A methionine, flanked by small and polar side chains, lies on a helical face of the target, a pyrin domain-containing protein from Percomorphaceae. The designs below are variants of a 93-residue minibinder for this protein.

Target sequence: MATPADLLEILEDLADEEFEKFKWYLQQAEDLKDFPAISRSKLDNANRMTTVSELKETHNTDAVVVTIKVLKMIRRNDLVQRLSNINPQRADRTLLLGSQD

Starting binder: SATRYFFRIAFGIFLAGYADGQDPQETLASYQQLYAEADANPNVDPQFKRAFKEMIDGYAEIAKEKDPDERKRRAEANFLRFLEQYRLIRRAQ

Here is the predicted structure of the unmutated complex.
């Protein structure tokens, strides 16, 4: 099961420019669709640890899904794969879809 | 790994302490209780035990800070140093 520490490790592997893009997408309600945006005031000048805290506070159990969604938007599918290998969502997909791939 | 298990819980304690209204003495007690468990576990990396102890000692001083905004800033910097040490330990494994 992915934890806040797993999210932190993922965000630590983003370059500073990529991390700023990550925070920008967290603020875009239209792009997040089914998930609420995190307000700009909470993410301005937030470091990676603080950003995980805001993800947890805003998205709670959906924090991992939102992180994956935003990682795809910034084209870091290598990090998506790493997080998916830990994420119960990947295990759920396997059980739900029955070896679909 | 046992080391990663304890780090993940330590980060959870940090996040709970980051929340508004959290008593820093409760945060300190939670760290100390977790450290006792980690110290007793032979599968936890000794370098991690040392780094964790250093973080807790730093937090004990930070908990004395009366200004909540300053306390939060110092606690964040203190945990970040611990995270950097954890990353080095994890990379060596």
């Amino acid at each position: 099961m992915a934890t806040p520490a797993d999210l932190l490790e993922i965000l630590e592997d983003l370059a500073d420019e990529e991390f700023e893009k990550f925070k920008w997408y967290l603020q875009q309600a239209e792009d997040l669709k089914d998930f609420p945006a995190i307000s700009r005031s909470k993410l301005d000048n937030a470091n990676r640890m603080t950003t995980v805290s805001e993800l947890k506070e805003t998205h709670n159990t959906d924090a991992v899904v939102v992180t994956i969604k935003v990682l795809k938007m910034i084209r870091r599918n290598d990090l998506v794969q790493r997080l998916s290998n830990i994420n119960p969502q990947r295990a759920d997909r396997t059980l739900l879809l029955g070896s679909q791939d | 790994s046992a080391t990663r298990y304890f780090f993940r819980i330590a980060f959870g304690i940090f996040l709970a302490g980051y929340a508004d209204g959290q008593d820093p003495q409760e945060t300190l007690a939670s760290y100390q209780q977790l450290y006792a468990e980690a110290d007793a576990n032979p599968n936890v990396d000794p370098q991690f035990k040392r780094a964790f102890k250093e973080m807790i000692d730093g937090y004990a001083e930070i908990a004395k800070e009366k200004d909540p905004d300053e306390r939060k800033r110092r606690a964040e910097a203190n945990f970040l140093r611990f995270l950097e040490q954890y990353r080095l330990i994890r990379r060596a494994q």

Every complex here is a model, and every binding outcome is a prediction rather than a measurement. Each design makes one edit to the reference, meaning the best binder so far.

## Design 1: L80->S

Binder L80 is on helix 4, and its contacts are unknown because the starting binder cannot be placed reliably. Does L80->S send predicted binding up, down, or leave it flat?

Prediction: Up, and this design becomes the reference. S80 hydrogen-bonds to target N47. A small hydroxyl probably suits that polar neighbour better than leucine does.

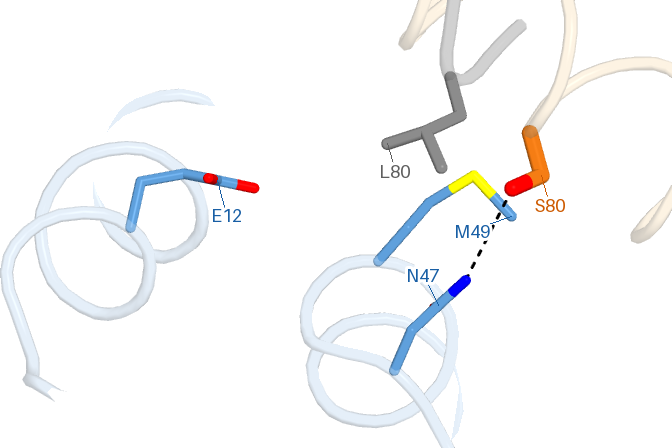
L80->S near target E12, N47 and M49, with the old side chain gray, the new one orange and target residues blue. Throughout, dashed lines are the polar contacts of just the one model drawn; the text goes by what most predictions agree on, which may be fewer bonds.

## Design 2: R8->K

On helix 1, binder R8 forms salt bridges with target D6 and E9, hydrogen-bonds to T3 and rests against A5. Would R8->K make a stronger or a weaker candidate?

Prediction: Neither; it seems equivalent, so R8 stays. Lysine touches target T3 and A5 and pairs with D6, but misses E9. Binder R4 gains a bridge to target D6, which may compensate.

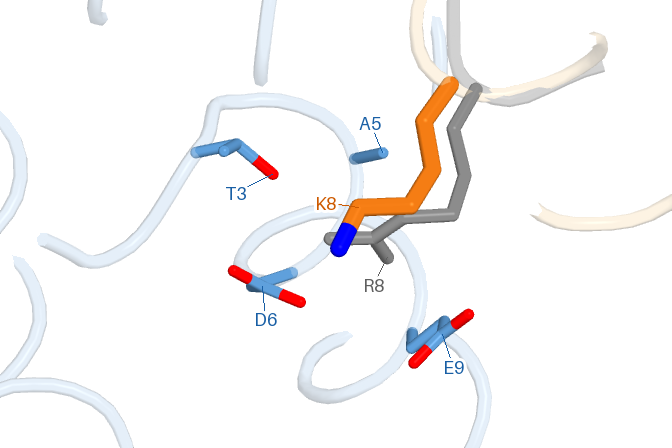
R8->K beside target T3, A5, D6 and E9.

## Design 3: R4->L

Binder R4, early in helix 1, makes a salt bridge with target E9. With R4->L, would the binder lose grip?

Prediction: Yes, its modelled grip loosens. Leucine only grazes E9. The missing charge pair is the likely cost, despite a new bridge between binder K72 and target E57.

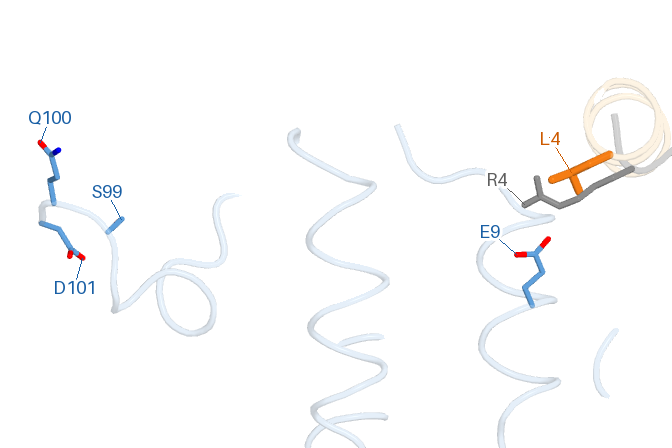
R4->L with target E9, S99, Q100 and D101.

## Design 4: R4->H

How would R4->H, replacing that same partner of target E9, change the binder's engagement?

Prediction: It weakens engagement, and the model finds no dependable placement. Histidine is shorter than arginine and mostly neutral, so it probably cannot sustain the salt bridge.

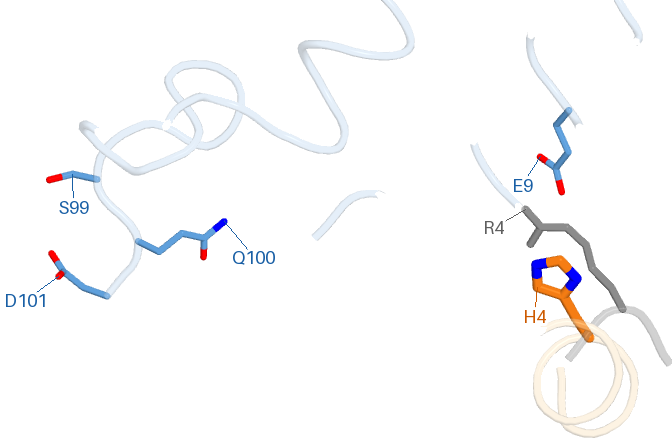
R4->H with target E9, S99, Q100 and D101.

## Design 5: F11->V

Binder F11, on helix 1, nestles among target P4, A5, L8, M49 and V52. Does the F11->V design outperform the reference?

Prediction: No, it underperforms by a wide margin, and its position on the target becomes uncertain. Valine is probably too small to cover this nonpolar patch.

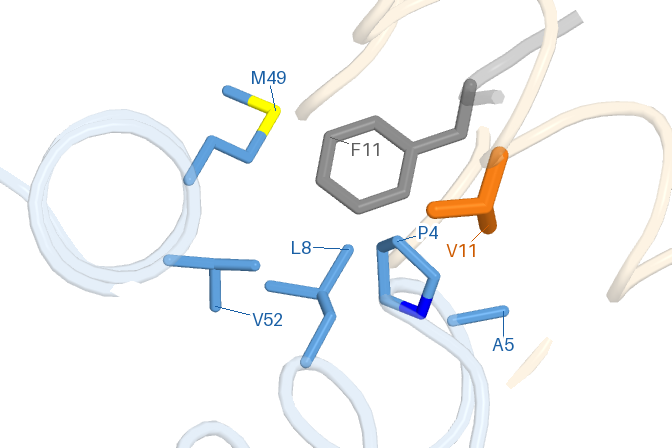
F11->V among target P4, A5, L8, M49 and V52.

## Design 6: F7->L

One helical turn earlier, binder F7 leans on target L8. After F7->L, is binding up, down, or flat?

Prediction: Flat, and F7 stays. Leucine makes no lasting contact with the target, which suggests that this ring's touch on L8 contributes little.

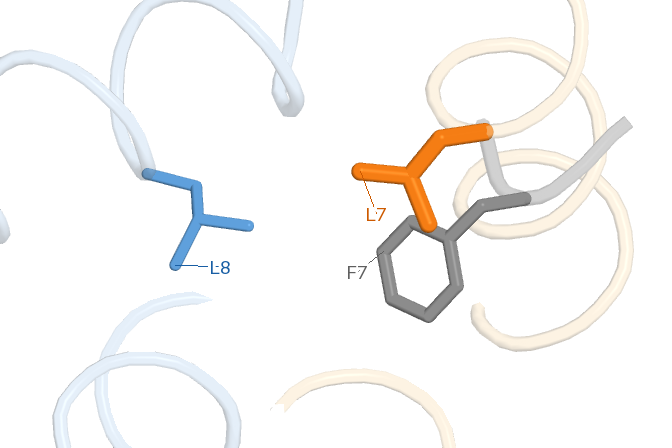
F7->L next to target L8.

## Design 7: Q33->A

Binder Q33 sits on helix 2, with no regular target partner. Would Q33->A give a stronger or a weaker candidate?

Prediction: Neither; it looks equivalent and is not kept. Alanine also stays clear of the target, as expected outside the interface. Binder E76 stops nestling against target T50, at no evident cost.

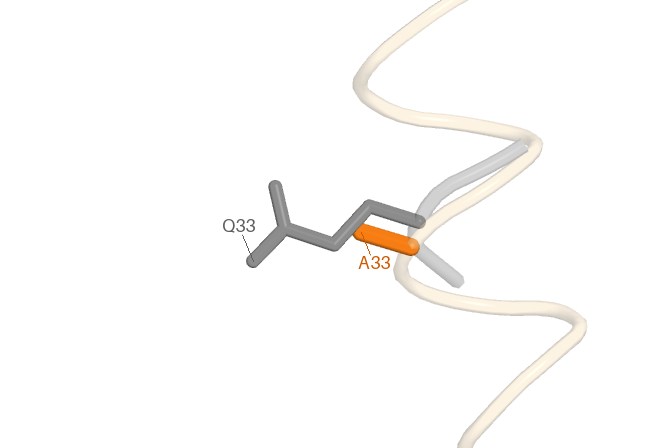
Q33->A, with no target residue near enough to draw.

## Design 8: R90->Q

Near the end of helix 4, binder R90 just brushes target D101. Would R90->Q loosen the binder's grip?

Prediction: No, its grip stays about the same, and R90 remains. The brush with D101 disappears, while binder R87 comes against target E12. So marginal a contact probably has little to give up.

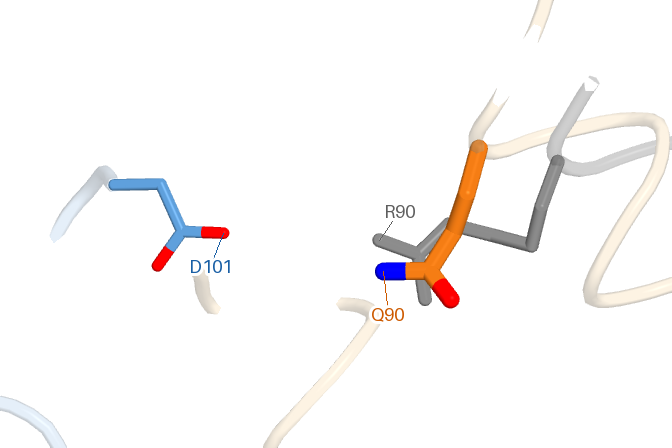
R90->Q near target D101.

## Design 9: F11->I

How would F11->I, replacing the binder ring that meets target P4, A5, L8, M49 and V52, change engagement?

Prediction: It weakens engagement greatly, leaving no trustworthy model of the complex. Isoleucine is larger than valine and very hydrophobic, so the patch seems to require more than a greasy side chain.

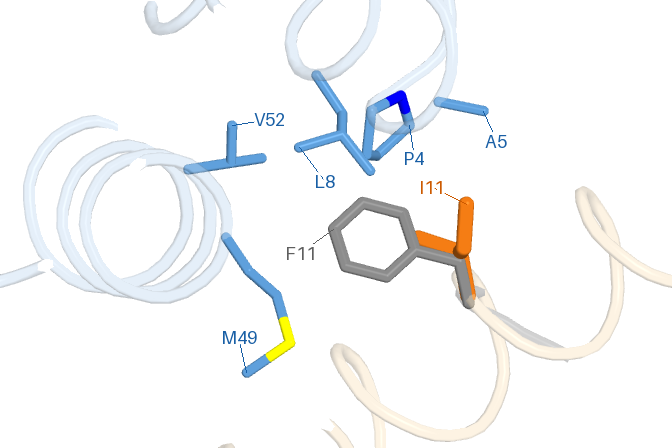
F11->I, laid onto the earlier design's pose, with target P4, A5, L8, M49 and V52.

## Design 10: I9->Q

Binder I9, on helix 1, has no consistent contact with the target. Is it fair to say that I9->Q outperforms the reference?

Prediction: Yes, by a large margin, and Q9 joins S80 in the new reference. Glutamine has no consistent target contact either, but the binder shifts. Binder Y18 settles against target T50 and loses its hydrogen bond to E54. Binder E76 switches its hydrogen bond from target T50 to N47, and binder S80 lets go of N47. These exchanges do not explain so large a gain.

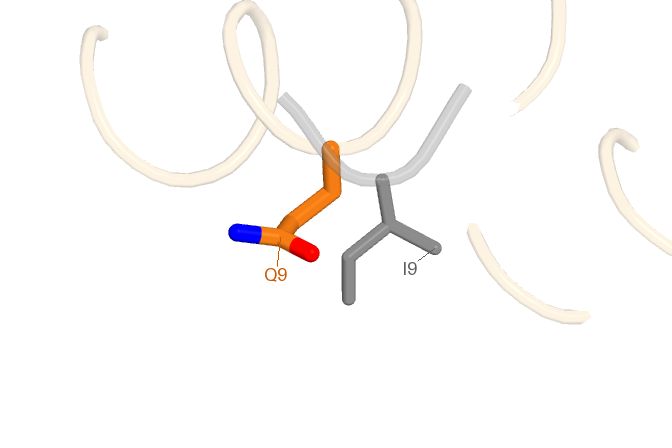
I9->Q, with no target residue close enough to show.

## Design 11: E76->L

On helix 4, binder E76 now hydrogen-bonds to target N47 and lies against T50. Is binding up, down, or flat with E76->L?

Prediction: Down. Leucine touches target M49 and T50, and the binder moves. Among other changes, binder S80 leaves target M49 and binder K72 pairs with target E57. Leucine cannot accept a hydrogen bond, which may be what this polar spot needs.

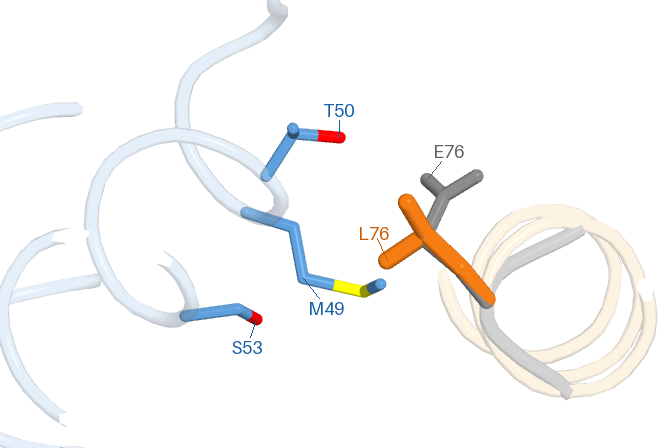
E76->L, with the old binder laid onto the new pose, near target M49, T50 and S53.

## Design 12: F11->L

Binder F11 covers the target's P4, A5, L8, M49 and V52. Would F11->L make a stronger or a weaker candidate?

Prediction: Much weaker, it seems, with no settled placement. Leucine favors helices more than valine or isoleucine does, yet fares similarly. The common loss is probably the size and flat shape of the aromatic ring.

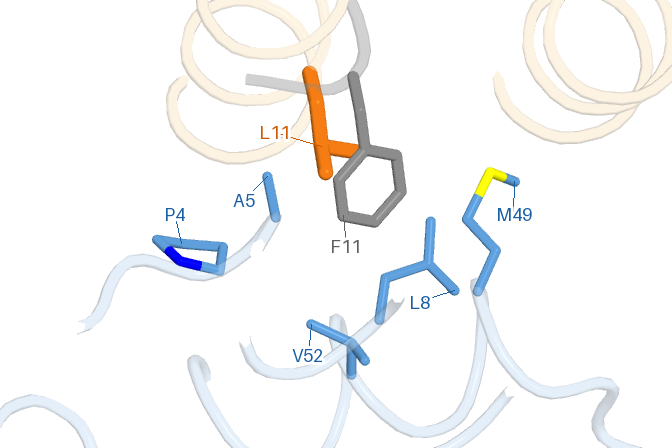
F11->L among target P4, A5, L8, M49 and V52.

## Design 13: L15->N

Farther along helix 1, binder L15 presses against target P4 and S53. If L15->N were made, would the binder lose grip?

Prediction: Yes, its grip is expected to loosen. Asparagine still touches P4 and hydrogen-bonds to S53, but offers less nonpolar surface. Binder E76 also loses its bond to target N47, and binder D20 approaches the similarly negative target E57. Together these changes may outweigh the new bond.

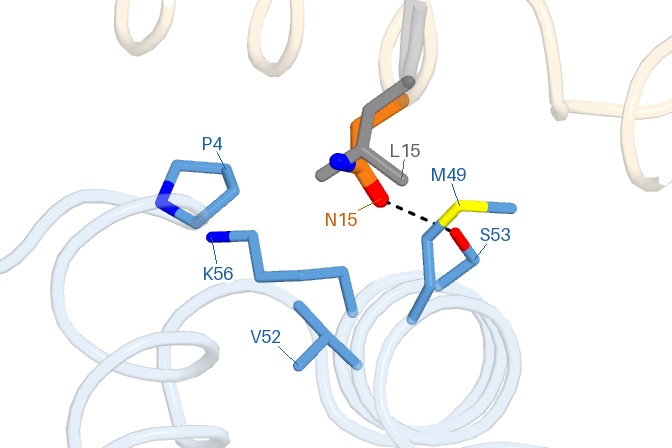
L15->N with target P4, M49, V52, S53 and K56.

## Design 14: R8->K

In the reference carrying Q9, binder R8 touches target A5 and bridges to D6 and E9. How would R8->K change engagement here?

Prediction: It weakens engagement. Lysine keeps A5 and D6 but again misses E9. This time binder R4 gains no bridge to target D6, which may be why a previously neutral edit now has a cost.

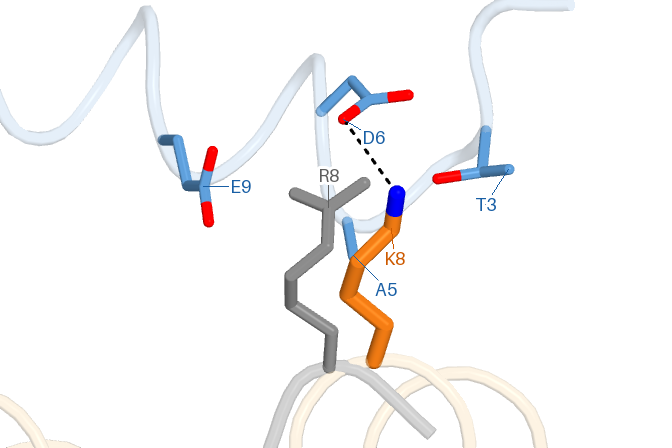
R8->K beside target T3, A5, D6 and E9.

## Design 15: E76->R

E76->R reverses the charge of the binder residue that bonds to target N47 and touches T50. Does this design outperform the reference?

Prediction: No, it falls far short. Arginine lies against target M49 and T50 without the bond to N47. It cannot stand in as a hydrogen-bond acceptor, and its bulk or positive charge may add to the penalty.

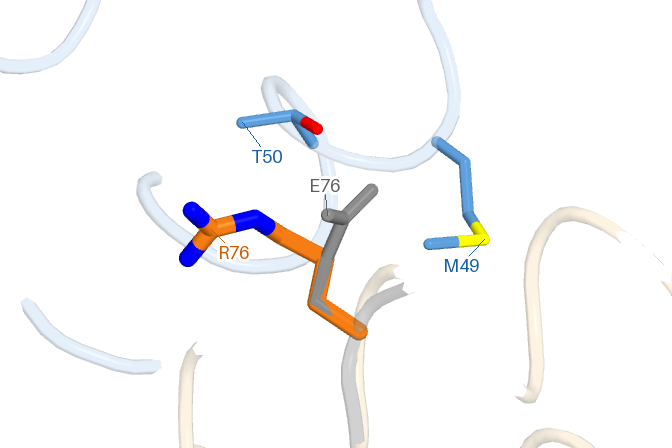
E76->R, with the old binder laid onto the new pose, near target M49 and T50.

## Design 16: E76->V

E76->V puts a short, branched side chain in place of the binder glutamate that meets target N47 and T50. Is binding up, down, or flat?

Prediction: Down. Valine only skims target M49 and T50, although binder Y18 gains contacts with target E54 and E57. All three replacements lose the hydrogen bond, pointing to glutamate's carboxylate as the useful feature.

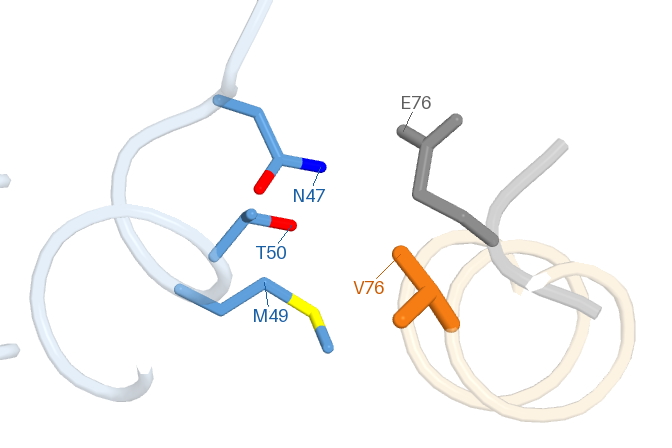
E76->V near target N47, M49 and T50.

## Design 17: L83->Y

Binder L83, on helix 4, rests on target M49. Would L83->Y be a stronger or a weaker candidate?

Prediction: Stronger, it seems, and the edit is kept. Tyrosine retains M49, reaches target L8, E12 and N47, and hydrogen-bonds to E12. Its ring and hydroxyl likely suit this border between nonpolar and polar surface.

The binder also shifts, which may contribute. Its S1 makes a backbone hydrogen bond with target L95, and its Y5 meets target L95 and L96. A few contacts lapse, including binder E76's bond to target N47.

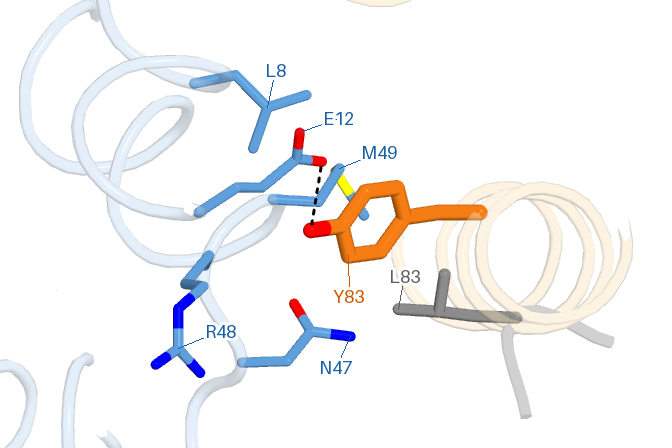
L83->Y with target L8, E12, N47, R48 and M49.

## What does this target want from a binder?

The best design combines L80->S, I9->Q and L83->Y, and is predicted to bind far better than the start.

Final binder: SATRYFFRQAFGIFLAGYADGQDPQETLASYQQLYAEADANPNVDPQFKRAFKEMIDGYAEIAKEKDPDERKRRAEANFSRFYEQYRLIRRAQ

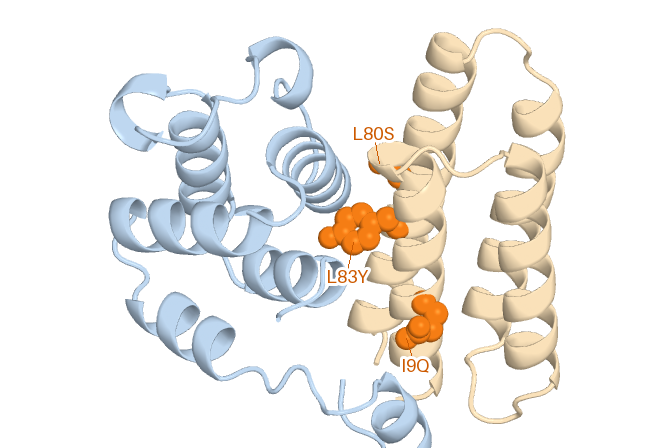
The whole final complex, with the target pale blue, the binder pale orange and side chains that differ from the start as orange spheres.

The predictions favor a nonpolar center built from binder helices 1 and 4. Binder F11 fills the patch formed by target P4, A5, L8, M49 and V52, with binder L15 alongside. Binder F14, F79 and Y83 also surround target M49, and the tyrosine's hydroxyl reaches target E12.

Around that center, they favor matched polar groups. Binder R4 and R8 supply arginines for the acidic stretch at target D6 and E9. Binder E76 and S80 supply hydrogen bonds, to target T50 and N47 respectively in the final model. Glutamine is favored at binder position 9, though its bond to target D92 appears only in the final complex and does not account for the earlier gain.

Binder positions 7, 33 and 90 tolerate the edits tried. The predictions argue against trading away the arginines at 4 and 8, placing asparagine at 15, or putting a nonpolar side chain at 76. They argue most strongly against arginine at 76 and an aliphatic side chain at 11.